# Design review: a minibinder against a ricin B lectin domain-containing protein

The starting design was a helical minibinder of 65 residues, modelled with its second and third helices against a loop-rich surface of a ricin B lectin domain-containing protein from Rhizoctonia solani.

Target sequence: MSISDGIYRIFNVGNEKYRLAFYDSDTVKANDSSNVKVEIKNVTSGQQIRFNDSGVNPSTSDWFGYNTNLKPNNRVIQRTNKQGLTGDNLLWAITSAGPEQYSIKVWNGDAAWTLPSNPGNPTDINLEPSGGKPEQLWKIEKA

Starting binder sequence: LEEFLRELKRRFSKEELHDIMFIFYRRARRVFDVYAEITGDKSPDREEEFREIMNRILDKFFRVL

Predicted starting complex, target first:
């Protein structure tokens, strides 16, 4: 049940106001008002995700990534080219968790996209051990 | 800034306004990067100042929309 290549919007299931948002930041943010789109692309092993900066085709945004050092403050990284992230560190495992609901984990581990409890506005997206909680579930819908 | 954004909101759809926001951001970022390169002033403090200002503007885009 792999997600198809395409352009999507991503919302948090646990806090339905929150969706991905673009900021000039090293990390990927979410806020309660953005309408930004992402590109999801299947590759040999896993998926890549980046902001789809409308008006540019193909997108010029970096692919989202993560550091393999899982301690602490591990977050979804936006400025991956600047940080020299390559290979598996740009790969995600998007797994179905019900109708239009997904878990998004690092490709080579158990860390999942997690909206913080009592999030700021905007907020970073944490990478925390998967526990199936609603803040780790994301609605990914075709844009 | 707010009056300009309100006028844009009257003229353009939400999707168009997000496109305009990306164009504006990318142009401003490029101008800043070029200026830093030309002057040699690449201090972390200047980068932080740019990001703070830009993110305040981007946040207003989101909230006006």
């Amino acid at each position: 049940m792999s997600i198809s290549d395409g352009i999507y919007r991503i919302f948090n299931v646990g806090n339905e106001k929150y969706r991905l948002a673009f900021y000039d930041s090293d990390t990927v943010k979410a806020n309660d008002s953005s309408n930004v789109k992402v590109e999801i692309k299947n590759v040999t092993s896993g998926q890549q995700i980046r902001f789809n900066d409308s008006g540019v085709n193909p997108s010029t945004s970096d692919w989202f990534g993560y550091n393999t050092n899982l301690k602490p403050n591990n977050r979804v990284i936006q400025r991956t080219n600047k940080q020299g992230l390559t290979g598996d560190n740009l790969l995600w495992a998007i797994t179905s968790a019900g109708p239009e609901q997904y878990s998004i984990k690092v490709w080579n581990g158990d860390a999942a996209w997690t909206l913080p409890s009592n999030p700021g506005n905007p907020t970073d997206i944490n990478l925390e051990p998967s526990g199936g909680k609603p803040e780790q579930l994301w609605k990914i819908e075709k844009a | 800034l707010e009056e300009f954004l309100r006028e844009l909101k009257r003229r353009f759809s939400k999707e168009e306004l997000h496109d305009i926001m990306f164009i504006f951001y990318r142009r401003a970022r490029r101008v800043f990067d070029v200026y830093a390169e030309i002057t040699g002033d690449k201090s972390p403090d200047r980068e932080e100042e740019f990001r703070e200002i830009m993110n305040r503007i981007l946040d207003k885009f989101f909230r006006v929309l």

All structures and binding outcomes here were computational estimates, and none was measured.

Binder F22, Y25, L58 and F62 gathered around the target's aromatic pair, F22 and Y23. Binder R26, R29 and R51 formed salt bridges with the target's acidic D24, D26 and D53, while binder N55 and D59 hydrogen-bonded to the target's D24 backbone and Y23, respectively. Early in helix 2, binder H18 lay against target S34 and N35, and binder E15 paired with target R9 and K37. Each candidate was built from the best design so far, the baseline, and compared with it.

## Candidate 1: M54K/D59I/R63H

The predicted effect of M54K/D59I/R63H, in helix 3, was strongly negative, and no reliable pose emerged. Binder D59 had hydrogen-bonded to target Y23, which isoleucine's side chain cannot do, and binder R63 had reached the target's N121 backbone. Binder M54 had no stable target contact, though a charge there may have disturbed helix packing. These possible causes could not be separated.

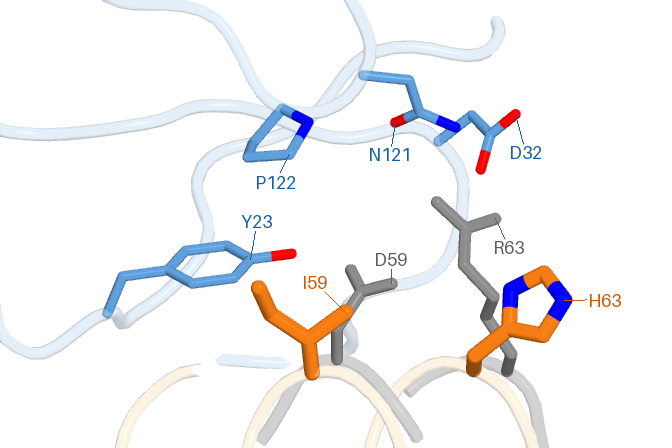
D59I and R63H are laid onto the earlier pose near target Y23 and N121, with old side chains gray, new ones orange and target residues blue. In every panel, a dashed line is a polar contact in that particular model; some don't hold up in repeat predictions, and the text doesn't count them.

## Candidate 2: E15D/Y25H/R26H

In helix 2, E15D/Y25H/R26H had a large negative predicted effect and left the binder's placement uncertain. Binder Y25 had rested on target F22 and hydrogen-bonded to target D24 and R79, while binder R26 had paired with target D53. Histidine, shorter than either and mostly neutral, probably filled those roles poorly. E15D also shortened the acid facing target R9 and K37.

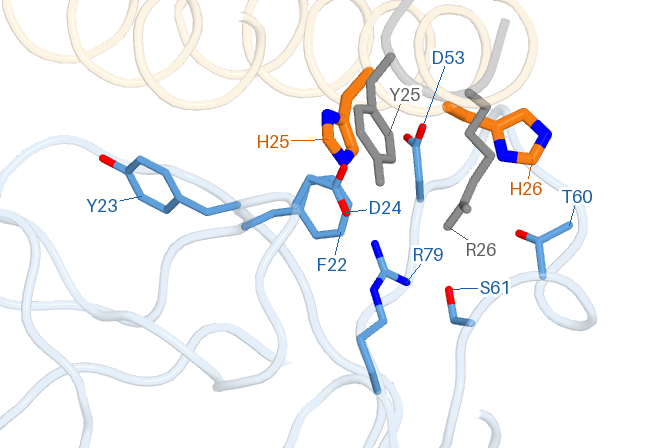
Y25H and R26H are shown with target F22, D24, D53 and R79.

## Candidate 3: L58E

The single replacement L58E was strongly negative in the prediction, and the starting design remained the baseline. From helix 3, the leucine had nestled against target F22 and Y23. With glutamate there was no dependable pose, plausibly because burying a charge against aromatic rings is costly.

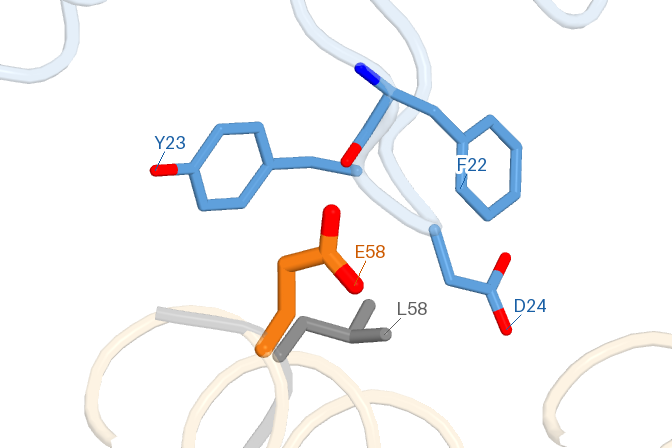
L58E is shown beside target F22, Y23 and D24.

## Candidate 4: H18Y/L58F/F62Y

H18Y/L58F/F62Y had a positive predicted effect and became the baseline. Binder Y18 kept the hydrogen bond to the target's N35 backbone and shifted its packing from target S34 and N35 to N35 and V36. Binder F58 covered the same rings as leucine had. Binder Y62 stayed against target Y23 and S34, reached V36 and added a hydrogen bond to the target's F22 backbone.

Elsewhere, target R79 exchanged a hydrogen bond with binder Y25 for a salt bridge with binder E47, and binder R63 let go of target N121. The tyrosines' combination of ring packing and hydrogen bonding may explain the gain, but no replacement was isolated.

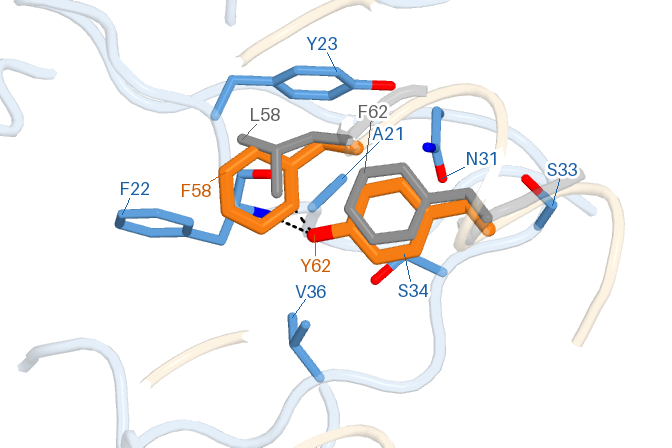
F62Y and L58F appear with target F22, Y23, S34 and V36.

## Candidate 5: E15D/I20M/F58L

For E15D/I20M/F58L the predicted effect was positive, and all three replacements were carried forward. Binder D15 formed salt bridges with target R9 and K37, where the baseline's E15 had reached only K37. Position 20 stayed off the interface, and the restored L58 still met target F22 and Y23. Target R79 returned from binder E47 to Y25, while binder R26 lost hydrogen bonds to target T60 and S61. Better charge pairing may have helped, and the result suggested that E15D was not the main problem in candidate 2.

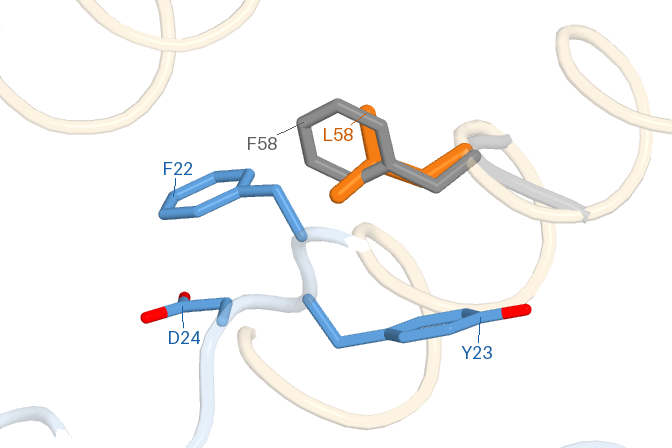
F58L is shown against target F22, Y23 and D24.

## Candidate 6: Y18H/R30A/I38L

The helix 2 replacements Y18H/R30A/I38L produced a negative predicted effect. Binder H18 still touched target N35 but lost the backbone hydrogen bond and the contact with V36, while binder R26 gained a hydrogen bond to target T60. Positions 30 and 38 had no lasting target contact, so the smaller ring at 18 was the likeliest cause, although effects within the binder remained possible.

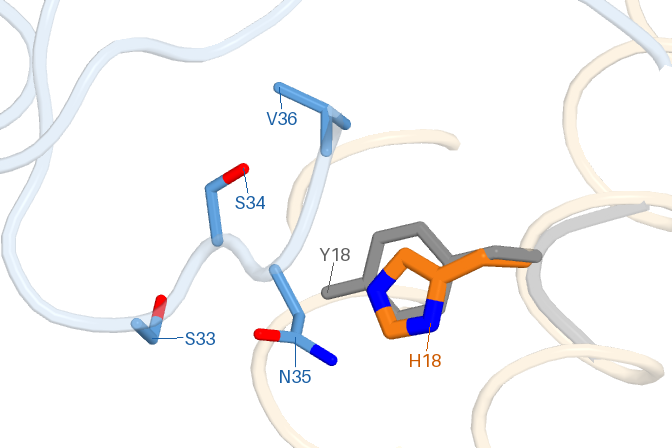
Y18H is shown beside target S34, N35 and V36.

## Candidate 7: Y25E/R51K/Y62R

With Y25E/R51K/Y62R, the predicted effect was sharply negative and the complex could not be modelled with confidence. Binder Y25 had covered target F22 and D24, and binder Y62 had covered target A21, Y23, S34 and V36. Both rings gave way to charges, and glutamate might have been repelled by target D24. R51K kept its charge but removed the guanidinium group that had paired with target D26.

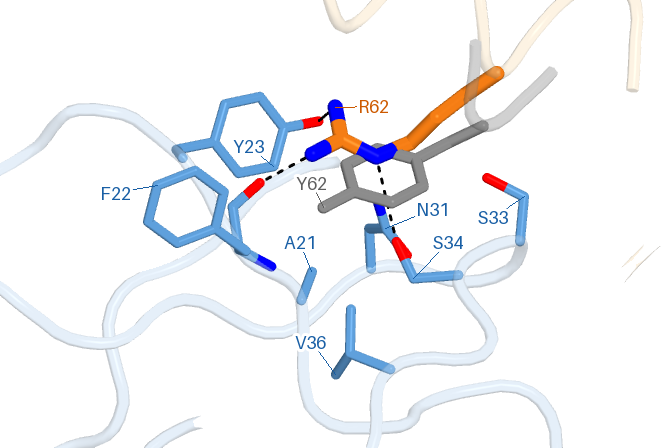
Y62R appears among target A21, F22, Y23, S34 and V36.

## Candidate 8: L58K

On its own, L58K had a strongly negative predicted effect. Replacing the leucine that lay on target F22 and Y23 again left no credible pose. Since both charges fared badly, whereas leucine and phenylalanine each appeared in improved designs, this position seemed to need a hydrophobic side chain.

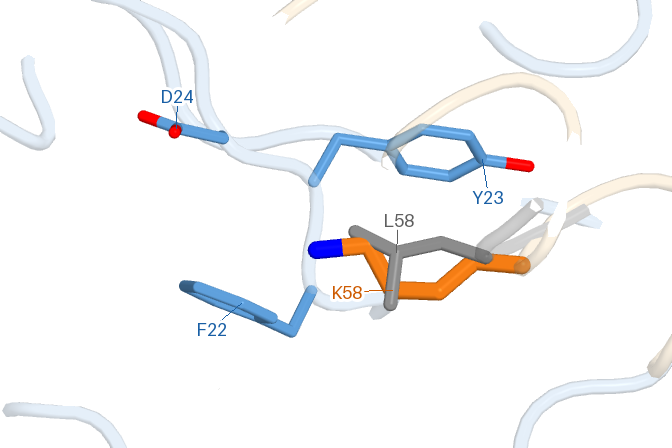
L58K is shown next to target F22, Y23 and D24.

## Candidate 9: Y18H/T39I/E48K

A negative effect was predicted for Y18H/T39I/E48K. This time binder H18 kept the hydrogen bond to the target's N35 backbone, but it again missed V36. Binder positions 39 and 48 made no persistent target contact, and binder R51 gained packing against target S25. Together with candidate 6, this suggested that tyrosine offered more than a hydrogen bond, perhaps through its longer reach.

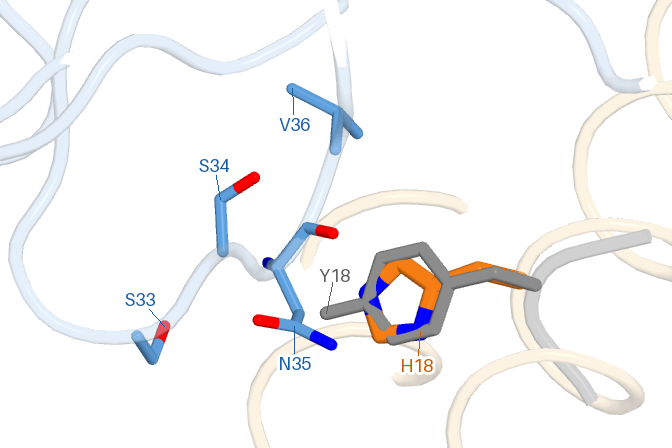
Y18H appears with target S33, S34, N35 and V36.

## Candidate 10: Y18E/R29K/D59F

The prediction for Y18E/R29K/D59F was negative, so candidate 5 remained the baseline. Binder E18 kept contact with target N35 and V36, hydrogen-bonding to their backbones and to S34. However, binder K29 only grazed target D24, where arginine had made a salt bridge, and binder F59 lay against target P122 instead of bonding to Y23. Binder Y25 also lost its bond to target R79, and binder Y62 its contact with V36. These losses may have outweighed the new hydrogen bonds.

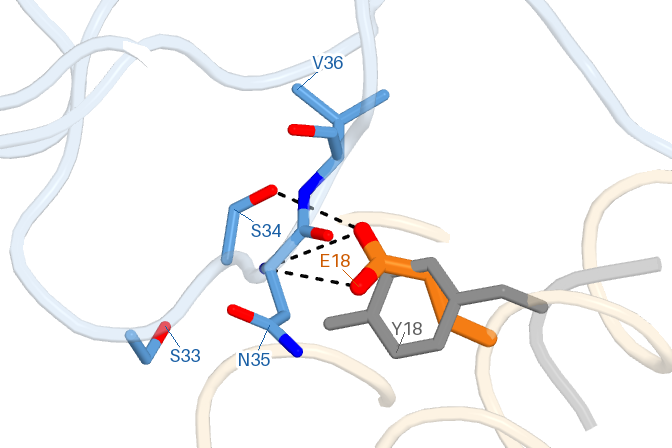
Y18E is shown with target S34, N35 and V36.

## Candidate 11: L65V

L65V, at the binder's C-terminus, had a positive predicted effect and was adopted. Neither leucine nor valine consistently touched the target. Nearby binder Y62 gained contact with target S33, hinting at a small adjustment at the end of helix 3, but the contacts gave no direct explanation.

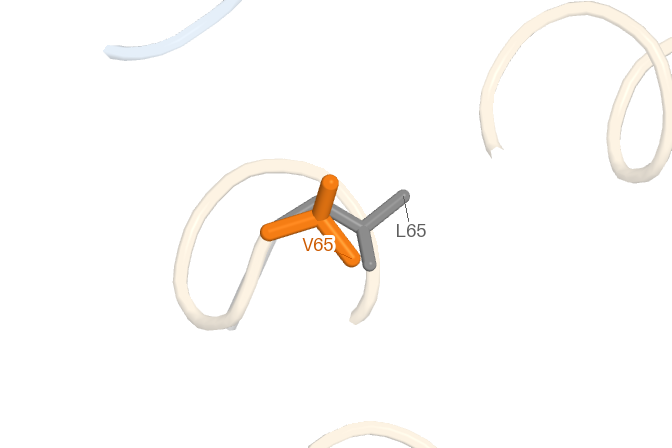
L65V is shown with no target residue close enough to draw.

## Candidate 12: F22K/R51H/Y62N

F22K/R51H/Y62N gave a strongly negative predicted effect, with no trustworthy pose. Binder F22 had contacted target F22, V36 and D53, and binder R51 had bridged target D24 and D26. Binder Y62 had spanned the aromatic pair and the target's S33, S34 and V36. Removing two rings and a positive charge together probably stripped away too much of the interface.

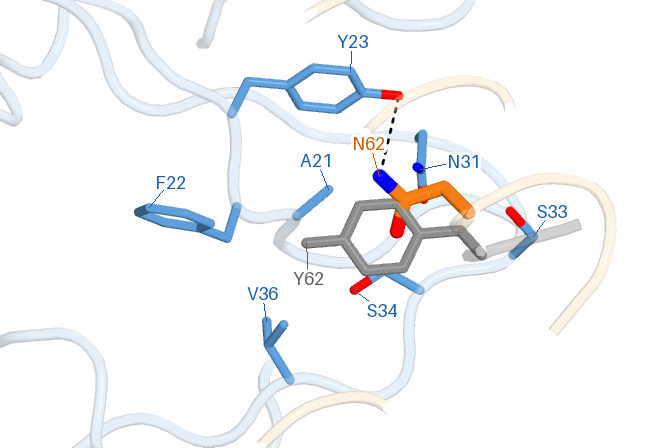
Y62N is shown among target F22, Y23, S33, S34 and V36.

## Candidate 13: L17A/R27G/E49A

The predicted effect of L17A/R27G/E49A was about neutral, and the replacements were not kept. None of these binder positions engaged the target steadily before or after, which likely explained the tolerance, even for glycine within helix 2.

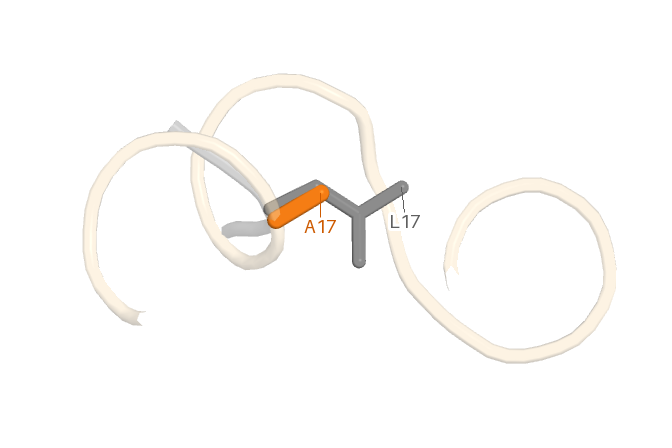
L17A is shown without target residues, as none lies close enough.

## Candidate 14: K14I/D19T/F22R

In helix 2, K14I/D19T/F22R was essentially neutral in the prediction, leaving the baseline unchanged. Binder R22 lost the contact with target V36 but still lay against target F22, and it formed a salt bridge with D53 and a hydrogen bond with S61. Binder I14 gave up lysine's contact with target N35, position 19 remained marginal near target S54, and binder R51 lost its hold on target D24. Arginine's new polar contacts may have offset these losses.

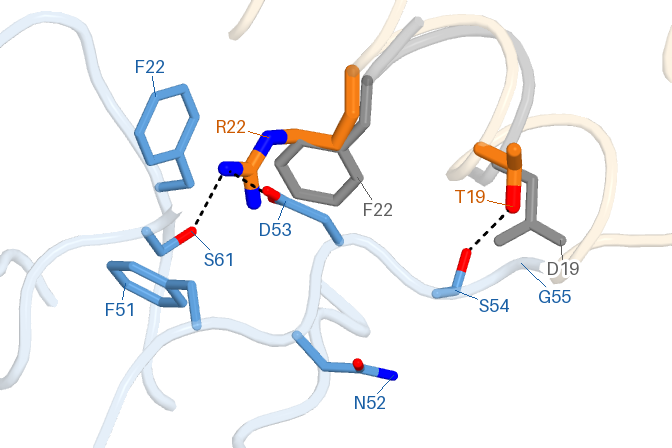
F22R and D19T appear with target F22, D53, S54 and S61.

## Candidate 15: K14Y/D15Y/R26L

A large negative effect was predicted for K14Y/D15Y/R26L. Binder Y14 added a hydrogen bond to target N35, but binder Y15 replaced the salt bridge to target R9 with packing. Binder L26 set a nonpolar group against target D53, which arginine had only brushed. Binder Y18 also lost its bond to the target's N35 backbone, and binder F22 and Y62 lost contact with target V36 and S33, respectively. Poorer charge matching and looser central packing were plausible causes, despite new polar contacts from binder D19 and R63.

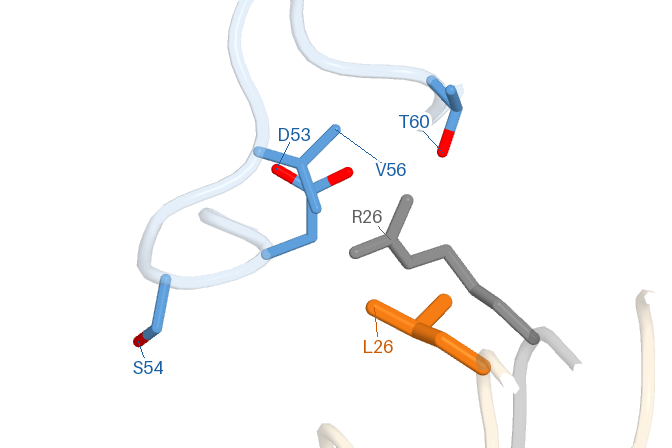
R26L is shown near target D53, S54 and T60.

## Candidate 16: K14R/F22I/R29A

For K14R/F22I/R29A, the predicted effect was strongly negative. Binder R14 gained a hydrogen bond to the target's S33 backbone, but binder I22 lost target F22 and V36 and only skimmed N52 and D53. R29A removed a salt bridge to target D24, and binder R51 lost its bridge to D26. Unlike arginine in candidate 14, isoleucine did not reach target F22, although its cost could not be separated from that of the lost charge.

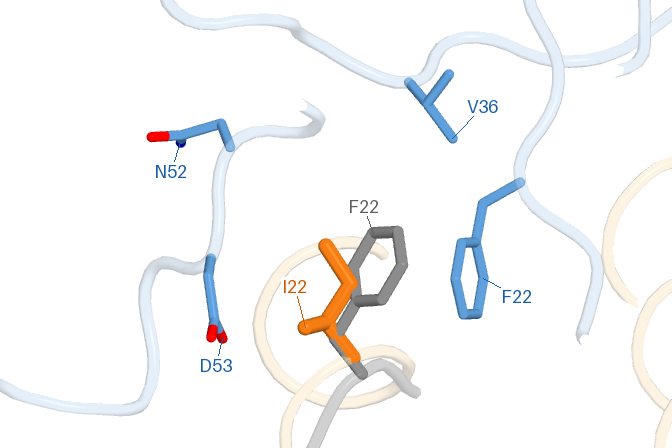
F22I is shown with target F22, V36, N52 and D53.

## The resulting design: E15D/H18Y/I20M/F62Y/L65V

Candidate 11 was the best design overall. Its modelled interface was confident, and the combined predicted effect relative to the start was strongly positive.

Final binder sequence: LEEFLRELKRRFSKDELYDMMFIFYRRARRVFDVYAEITGDKSPDREEEFREIMNRILDKFYRVV

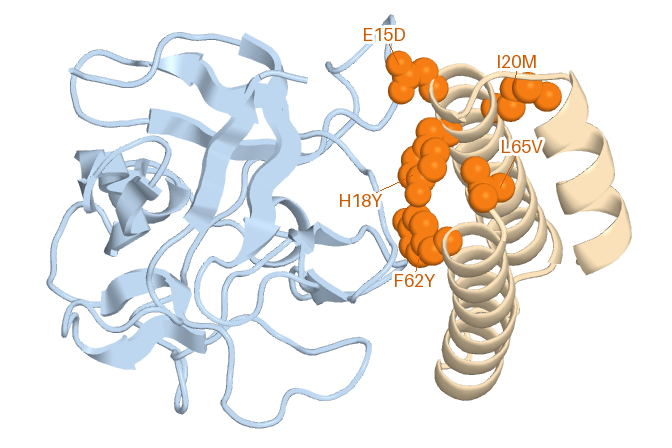
The whole final complex is shown with the target pale blue, the binder pale orange and side chains that differ from the start as orange spheres.

## What this target wants from a binder

The predictions favored hydrophobic cover for target F22 and Y23, supplied by binder L58, F22, Y25 and Y62. Tyrosines at binder positions 18 and 62 combined packing against target V36 with hydrogen bonds to the target backbone. Around that core, the favored design matched charges, with binder R29 and R51 facing the target's D24/D26 patch and binder D15 facing target R9. Binder N55 and D59 added hydrogen bonds to the target's D24 backbone and Y23.

The clearest thing to avoid was a charge of either sign at binder position 58. Less certainly, since the replacements came in groups, the predictions disfavored histidine at 18, nonaromatic residues at 62, losing Y25 or D59, and removing the charges at 15, 26, 29 or 51. Binder position 22 appeared to need a side chain able to reach target F22, as phenylalanine and arginine both did.